Engineer: What is the target?

Analyst: A GIY-YIG nuclease family protein from Vibrio, possibly just one domain of it.

Engineer: Here is the target sequence: MRFSDILDIFEREFKPLLGKFCHYNLSVQEAIDTQDDYIWHPGVYVWFHPKDGVLRVGRSLSNSRKRSLEHVGHNTGGLIKEYAQDSETRIFLFNVKDISDYHWVASLEIYFENELNPVLKAGRQG

And the starting design, a 90-residue minibinder: QSSSRLEGLSDEEIVEIIDALLYDDYDDSEFIELFSLEELLDLLDDFFQKAADRAKEEFGASADESTLIEYLKKFKQKLEDELVEIFENQ

Folding the sequences together gives this model.
Amino acid sequence: MRFSDILDIFEREFKPLLGKFCHYNLSVQEAIDTQDDYIWHPGVYVWFHPKDGVLRVGRSLSNSRKRSLEHVGHNTGGLIKEYAQDSETRIFLFNVKDISDYHWVASLEIYFENELNPVLKAGRQG
Amino acid sequence: QSSSRLEGLSDEEIVEIIDALLYDDYDDSEFIELFSLEELLDLLDDFFQKAADRAKEEFGASADESTLIEYLKKFKQKLEDELVEIFENQ
């Protein structure tokens, strides 16, 4: 699976919202360093590795870049921390251009969780 | 009385509360101490009603609207199920 395949999946059901989103395909270092108008917006984040596929789908209703990077330092079982050390690891962001469109971020996260089949499932661990 | 506490919150604070409720690696004890289950379910109802209203304004009654709204409903249901589970496991 490649980033272009994820874009095709997005357009399959979310085509009416295409103009509301921008997307980023970043290394972990680029996710830390990138300065762009929409990088700080609500969005869905996707952790990806070429050998293992989609690792994690998540969202932030306020700041997708920040939330995606929190998994490096927070209790995610340590798996994302290990992938953050790998230079081939990618972070994809699907951010809304208008911060008031955060509800479409919520819709997109559910869709991507179902379609991308991440190694780390979203949900609560008891 | 619960609506009074929620009425004192900004839209940004409300979004932060909803966002934090979905984090699977956060300690939920702070939110359980701050809000009742009924308050949080009311918050979700209001949030998703606003989302549905905006979808209707933008798309009308198109087939595209119904698909996107279905994903919003799935998201709402997931949150409600998780909230009930959290409060039952107190």

Where does it sit?

Analyst: Its first, third and fourth helices and a loop cover a site spanning the target's Tyr102 to Tyr111 helix, the patch around Phe14 and Leu17, and a basic stretch around Arg59. All structures and binding changes here are computed, not measured in the lab.

Engineer: The first variant changes the binder's Glu58Pro, Phe59Trp and Tyr71Phe. Glu58 forms a salt bridge with target Lys20, Phe59 rests on Pro16 and Leu17, and Tyr71 on Phe14, Ser107 and Tyr111. Gain, loss or no change?

Analyst: A predicted loss, with no reliable pose. Proline can disrupt a helix, but no single mutation can be blamed.

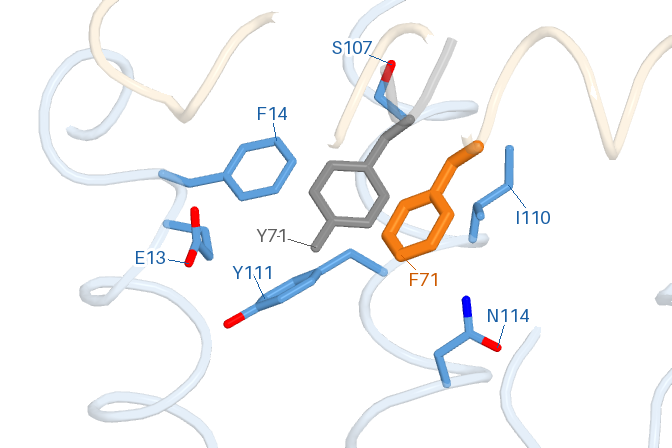
Tyr71Phe near target Phe14, Ser107 and Tyr111, with the old side chain gray, the new one orange and target residues blue. Dashes in these pictures mark polar contacts in a single prediction; the description keeps to bonds found in a majority of the models.

Engineer: With Glu58Asn alone, replacing that partner of target Lys20, is it a worse binder than the current lead, the starting design?

Analyst: Yes, it is predicted to bind worse, and its placement is uncertain. Shorter, neutral asparagine cannot form the salt bridge, which probably matters.

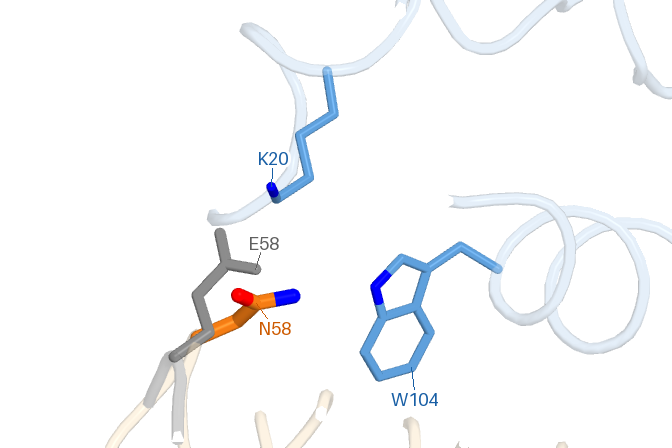
Glu58Asn beside target Lys20 and Trp104.

Engineer: Binder Asp25 pairs with target Arg67 and touches Asn75, while Phe47 lies against Tyr102 and His103. With Asp25Trp and Phe47Ile, would binding suffer?

Analyst: Yes, it is expected to suffer, and no convincing complex emerges. Losing the charge or the ring could be responsible.

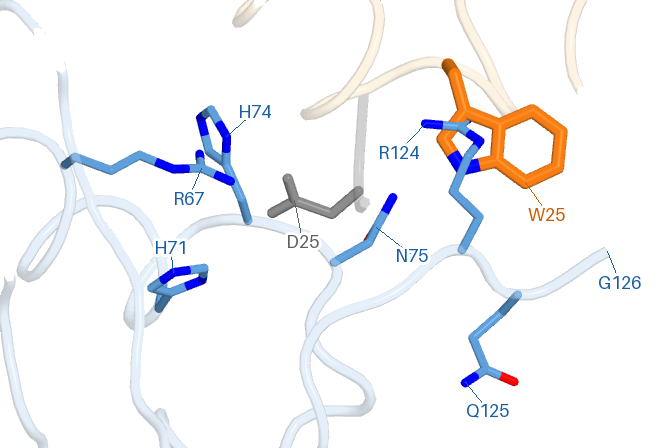
Asp25Trp, laid onto the earlier design's pose, near target Arg67, His71 and Asn75.

Engineer: Could Asp25Ser with Phe75Leu cost some grip? Asp25 again gives up target Arg67, and Phe75 covers Ala106 and Ile110.

Analyst: Yes, the predicted grip loosens, leaving the pose unresolved. Both side chains shrink, and their effects cannot be separated.

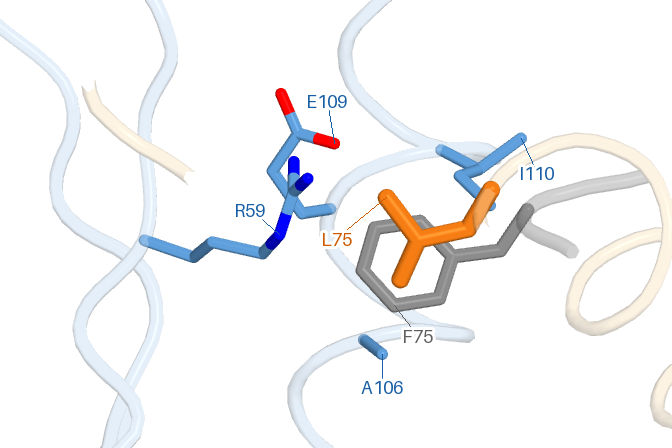
Phe75Leu near target Arg59, Ala106 and Ile110.

Engineer: True or false: Phe75Met alone, over the same target Ala106 and Ile110, would cost binding.

Analyst: True, modelled binding drops, without a dependable pose. Methionine is hydrophobic too, so this patch may prefer a broad, rigid ring.

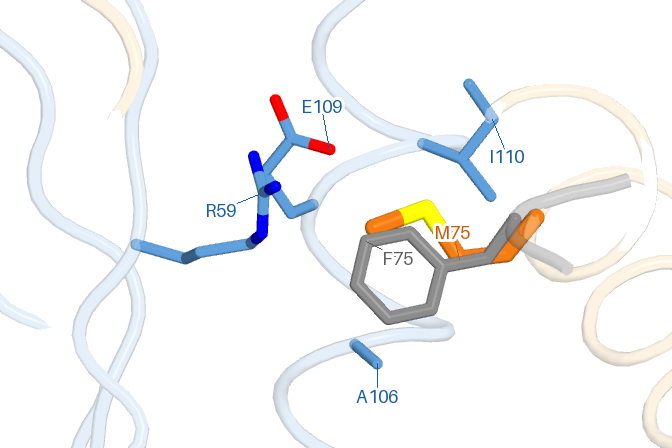
Phe75Met near target Ala106, Glu109 and Ile110.

Engineer: Phe47Leu replaces the binder ring against target Tyr102 and His103. Gain, loss or no change?

Analyst: Essentially no predicted change. Leucine only grazes Tyr102, so the ring's packing seems dispensable here.

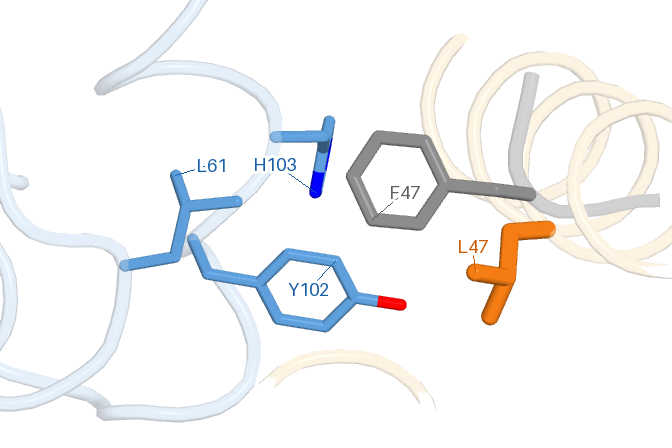
Phe47Leu beside target Leu61, Tyr102 and His103.

Engineer: Binder Val15 touches target Leu61 and Tyr102, and Tyr71 lies on Phe14, Ser107 and Tyr111. Do Val15Thr and Tyr71Arg make a worse binder than the current lead?

Analyst: Yes, worse in the prediction, which settles on no trustworthy arrangement. Both add polarity against largely hydrophobic surfaces, so either could contribute.

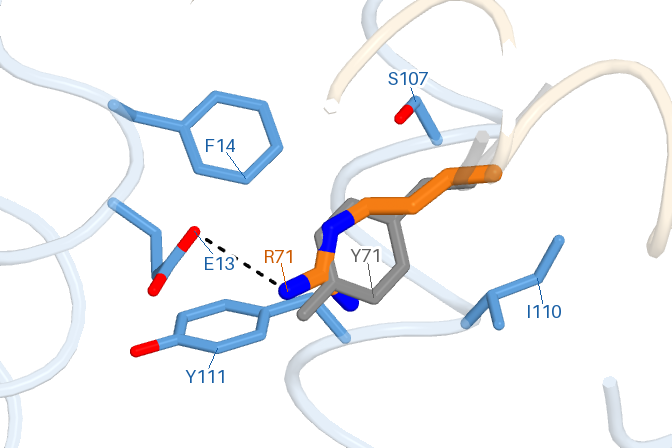
Tyr71Arg near target Glu13, Phe14 and Tyr111.

Engineer: Next come Leu22Gln, Asp25Glu and Arg54Lys. Leu22 leans on target Arg59, and Asp25 pairs with Arg67. Arg54 bonds to Ser100's backbone, pairs with Asp101 and touches His103. Would binding suffer?

Analyst: No, predicted binding improves greatly, and this becomes the current lead. Gln22 stays against Arg59 and adds a hydrogen bond to its backbone. Lys54 keeps the Ser100 and Asp101 bonds and packs on Trp104, while Glu25 has no steady partner. Glutamine's amide plausibly suits that polar spot, but the credit belongs to the set.

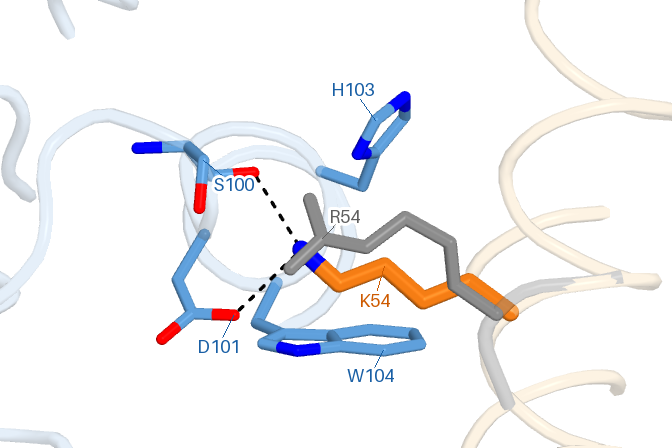
Arg54Lys beside target Ser100, Asp101, His103 and Trp104.

Engineer: Binder Leu68 nestles against target Phe14, Leu17 and Trp104. Could Leu68Glu cost some grip?

Analyst: Yes, the modelled grip loosens. Glutamate keeps those neighbors and gains a backbone hydrogen bond with Ser107, but burying a charge among hydrophobic residues probably costs more than that returns.

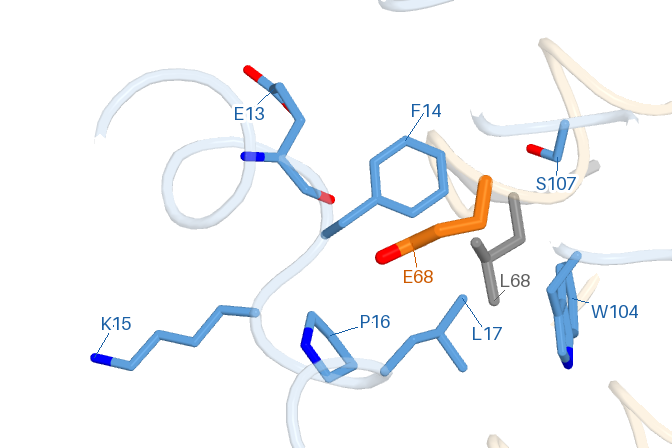
Leu68Glu among target Phe14, Leu17, Trp104 and Ser107.

Engineer: True or false: Glu82Asn, where the binder touches target Arg124, would cost binding.

Analyst: True, some predicted binding is lost. Asparagine still touches Arg124, and the contacts offer no clear explanation. Removing negative charge near an arginine may matter.

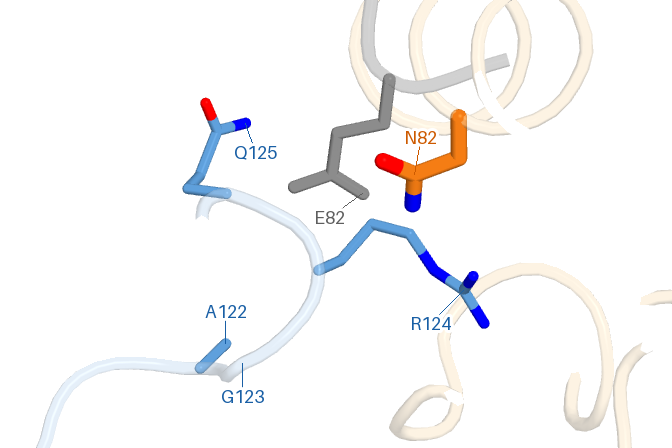
Glu82Asn near target Gly123 and Arg124.

Engineer: Phe59Asn swaps the binder ring on target Pro16 and Leu17. Gain, loss or no change?

Analyst: A large predicted loss. Asparagine just brushes Pro16 and leaves Leu17, and new salt bridges elsewhere do not compensate. A small polar group probably cannot cover this hydrophobic patch.

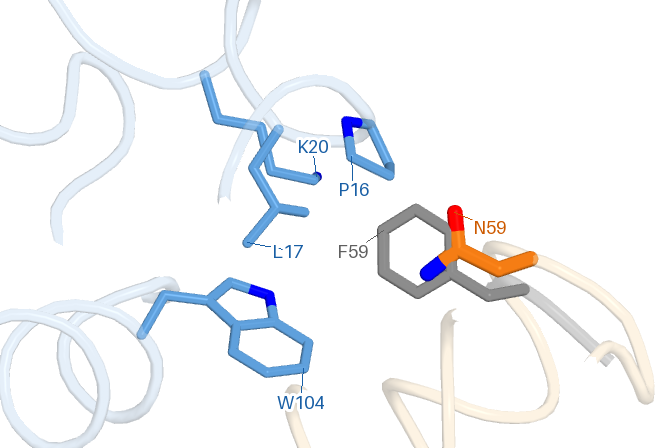
Phe59Asn near target Pro16, Leu17 and Trp104.

Engineer: Now Asp19Leu, Gln22Trp and Thr67Lys. In the current lead, Asp19 hydrogen bonds with target Ser60, Ser62 and Leu61's backbone, Gln22 bonds to Arg59's backbone, and Thr67 skims Glu13. Is this a worse binder?

Analyst: Yes, far worse by prediction, with no credible pose. Bulky hydrophobic replacements likely dismantle that hydrogen-bond network, though no mutation is isolated.

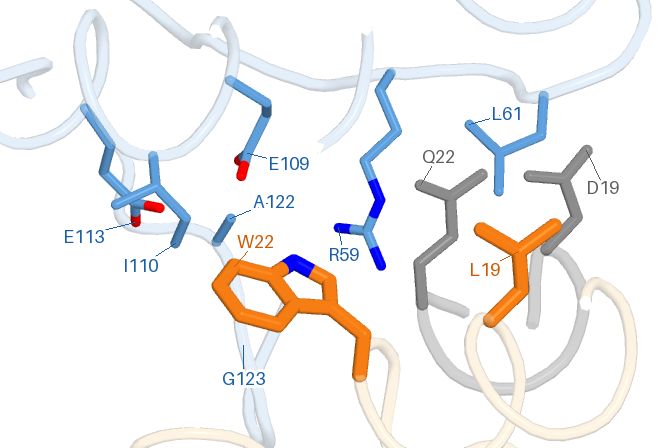
Gln22Trp and Asp19Leu near target Arg59, Leu61 and Glu109.

Engineer: Binder Ala55 sits against target Trp104, and Leu72 now only lightly touches His103, Trp104 and Ser107. With Ala55Tyr and Leu72Ser, would binding suffer?

Analyst: Yes, computed binding suffers badly, and the binder cannot be placed with confidence. Tyrosine may crowd Trp104, serine may leave a gap, or both.

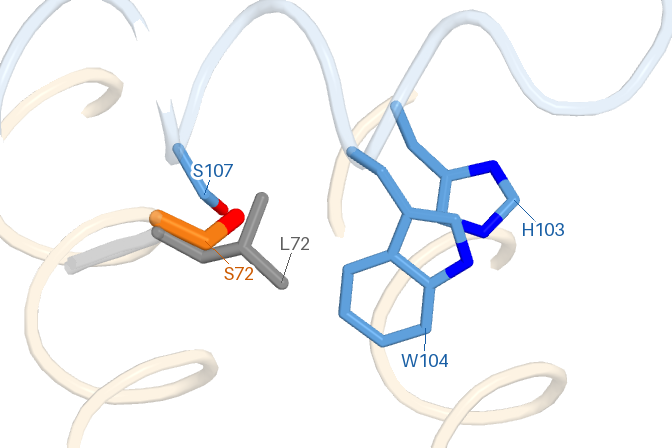
Leu72Ser beside target His103, Trp104 and Ser107.

Engineer: Could Tyr23Glu with Leu68Phe cost some grip? Tyr23 grazes target Arg67 and the tail around Arg124, while Leu68 meets Phe14, Leu17 and Trp104.

Analyst: No, the predicted grip tightens, and both mutations join the current lead. Phe68 keeps the same partners, Glu23 lightly touches Arg67 and Arg124, and binder Asp24 gains a salt bridge with Arg67. A ring may fill the hydrophobic patch better, and an acid may suit the arginines, but their shares are unknown.

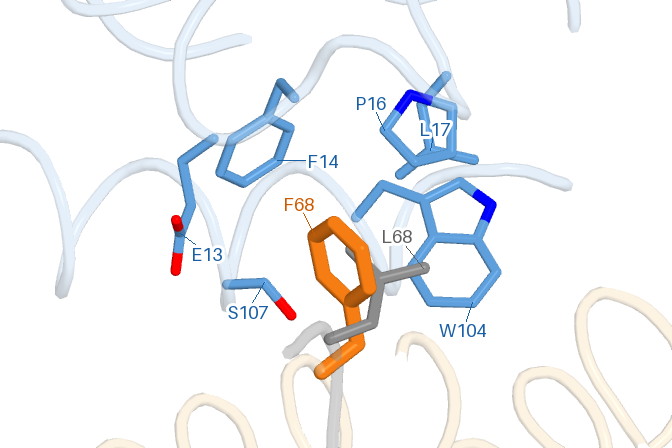
Leu68Phe among target Phe14, Leu17 and Trp104.

Engineer: True or false: Leu72Phe would cost binding. That binder leucine makes only glancing contact with target His103, Ala106 and Ser107.

Analyst: False; it gains predicted binding and becomes the current lead. Phe72 packs against His103, Trp104 and Ser107, and binder Phe68 now reaches Ser107 too. The larger ring probably fills space that leucine leaves open.

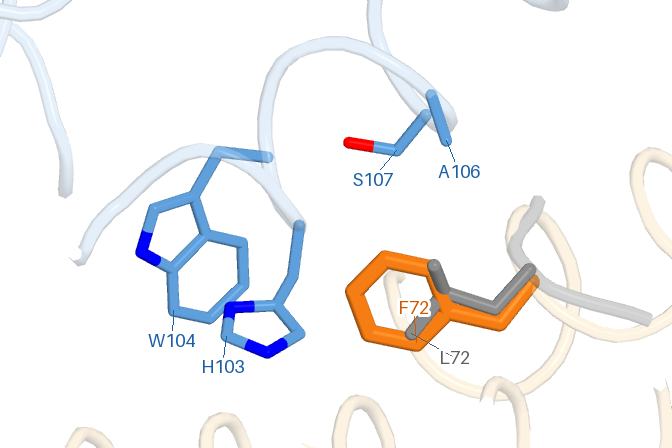
Leu72Phe beside target His103, Trp104, Ala106 and Ser107.

Engineer: Take Asp19Asn, Asp64Gln and Tyr71Arg. Asp19 bonds with target Ser60, Leu61 and Ser62, and Asp64 touches Pro16. Tyr71 hydrogen bonds to Glu13 and lies on Ser107, Ile110 and Tyr111. Gain, loss or no change?

Analyst: A predicted loss. Arg71 keeps that packing, forms a salt bridge with Glu13 and bonds to Ser107, but Asn19 loses Ser60 and Gln64 scarcely reaches Pro16. Those losses may outweigh the new bonds, or arginine may itself fit less well.

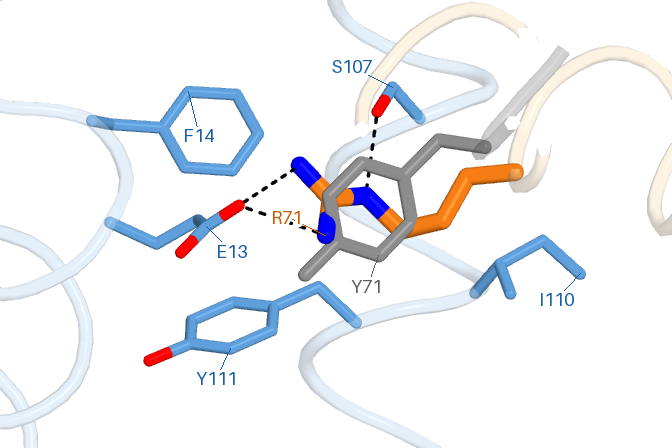
Tyr71Arg near target Glu13, Ser107, Ile110 and Tyr111.

Engineer: Binder Glu85 has no lasting target contact. Does Glu85Phe make a worse binder than the current lead?

Analyst: No, it is predicted to bind about the same, so the mutation is not kept. Phe85 packs on Arg124, but that contact probably lies too near the edge to add much.

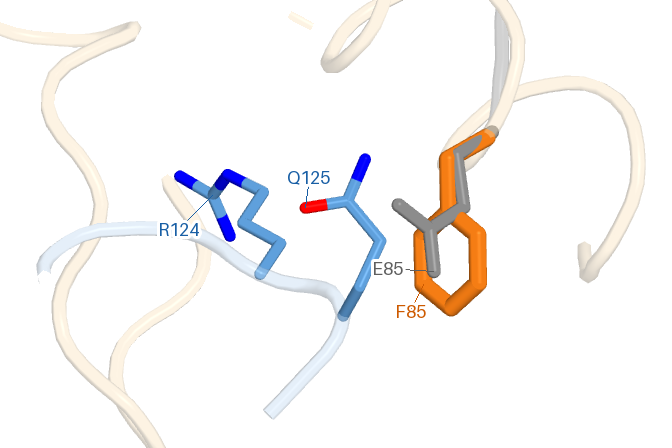
Glu85Phe near target Arg124 and Gln125.

Engineer: Which design is best overall?

Analyst: The one carrying Leu22Gln, Tyr23Glu, Asp25Glu, Arg54Lys, Leu68Phe and Leu72Phe. It is predicted to bind far better than the start, with a confidently modelled interface.

Its sequence is: QSSSRLEGLSDEEIVEIIDALQEDEYDDSEFIELFSLEELLDLLDDFFQKAADKAKEEFGASADESTFIEYFKKFKQKLEDELVEIFENQ

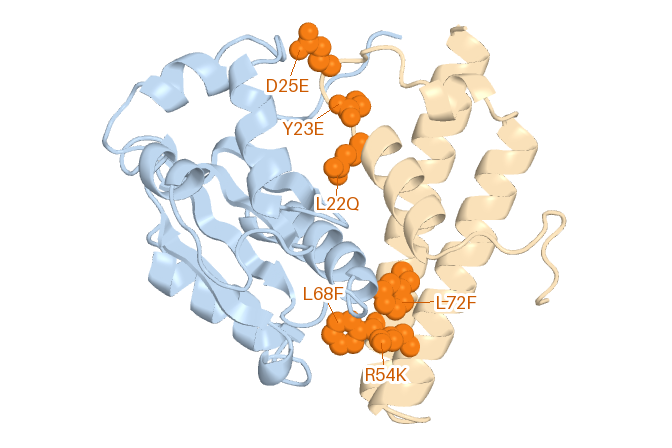
The whole final complex, with the target pale blue, the binder pale orange and side chains that differ from the start as orange spheres.

Engineer: So what does this target want from a binder?

Analyst: The predictions favor an aromatic core: binder Phe59 and Phe68 over target Leu17 and Trp104, Phe72 against His103 and Trp104, and Phe75 on Ala106 and Ile110. Single mutations support the rings at 59, 72 and 75 most directly. Tyr71 and a small Ala55 complete that face, though they are changed only in combinations.

Around the core, they favor matched polar groups: binder Glu58 for target Lys20, and Glu82 near Arg124. With less direct evidence, they also favor Lys54 for Asp101, Asp19 and Gln22 along target Arg59 to Ser62, and an acidic loop facing Arg56 and Arg67. Binder positions 47 and 85 look more tolerant.

They disfavor a charge at binder position 68, replacing the rings at 59 or 75 with smaller or more flexible side chains, and trading the acids at 58 or 82 for asparagine. An added contact alone is no guarantee of better predicted binding.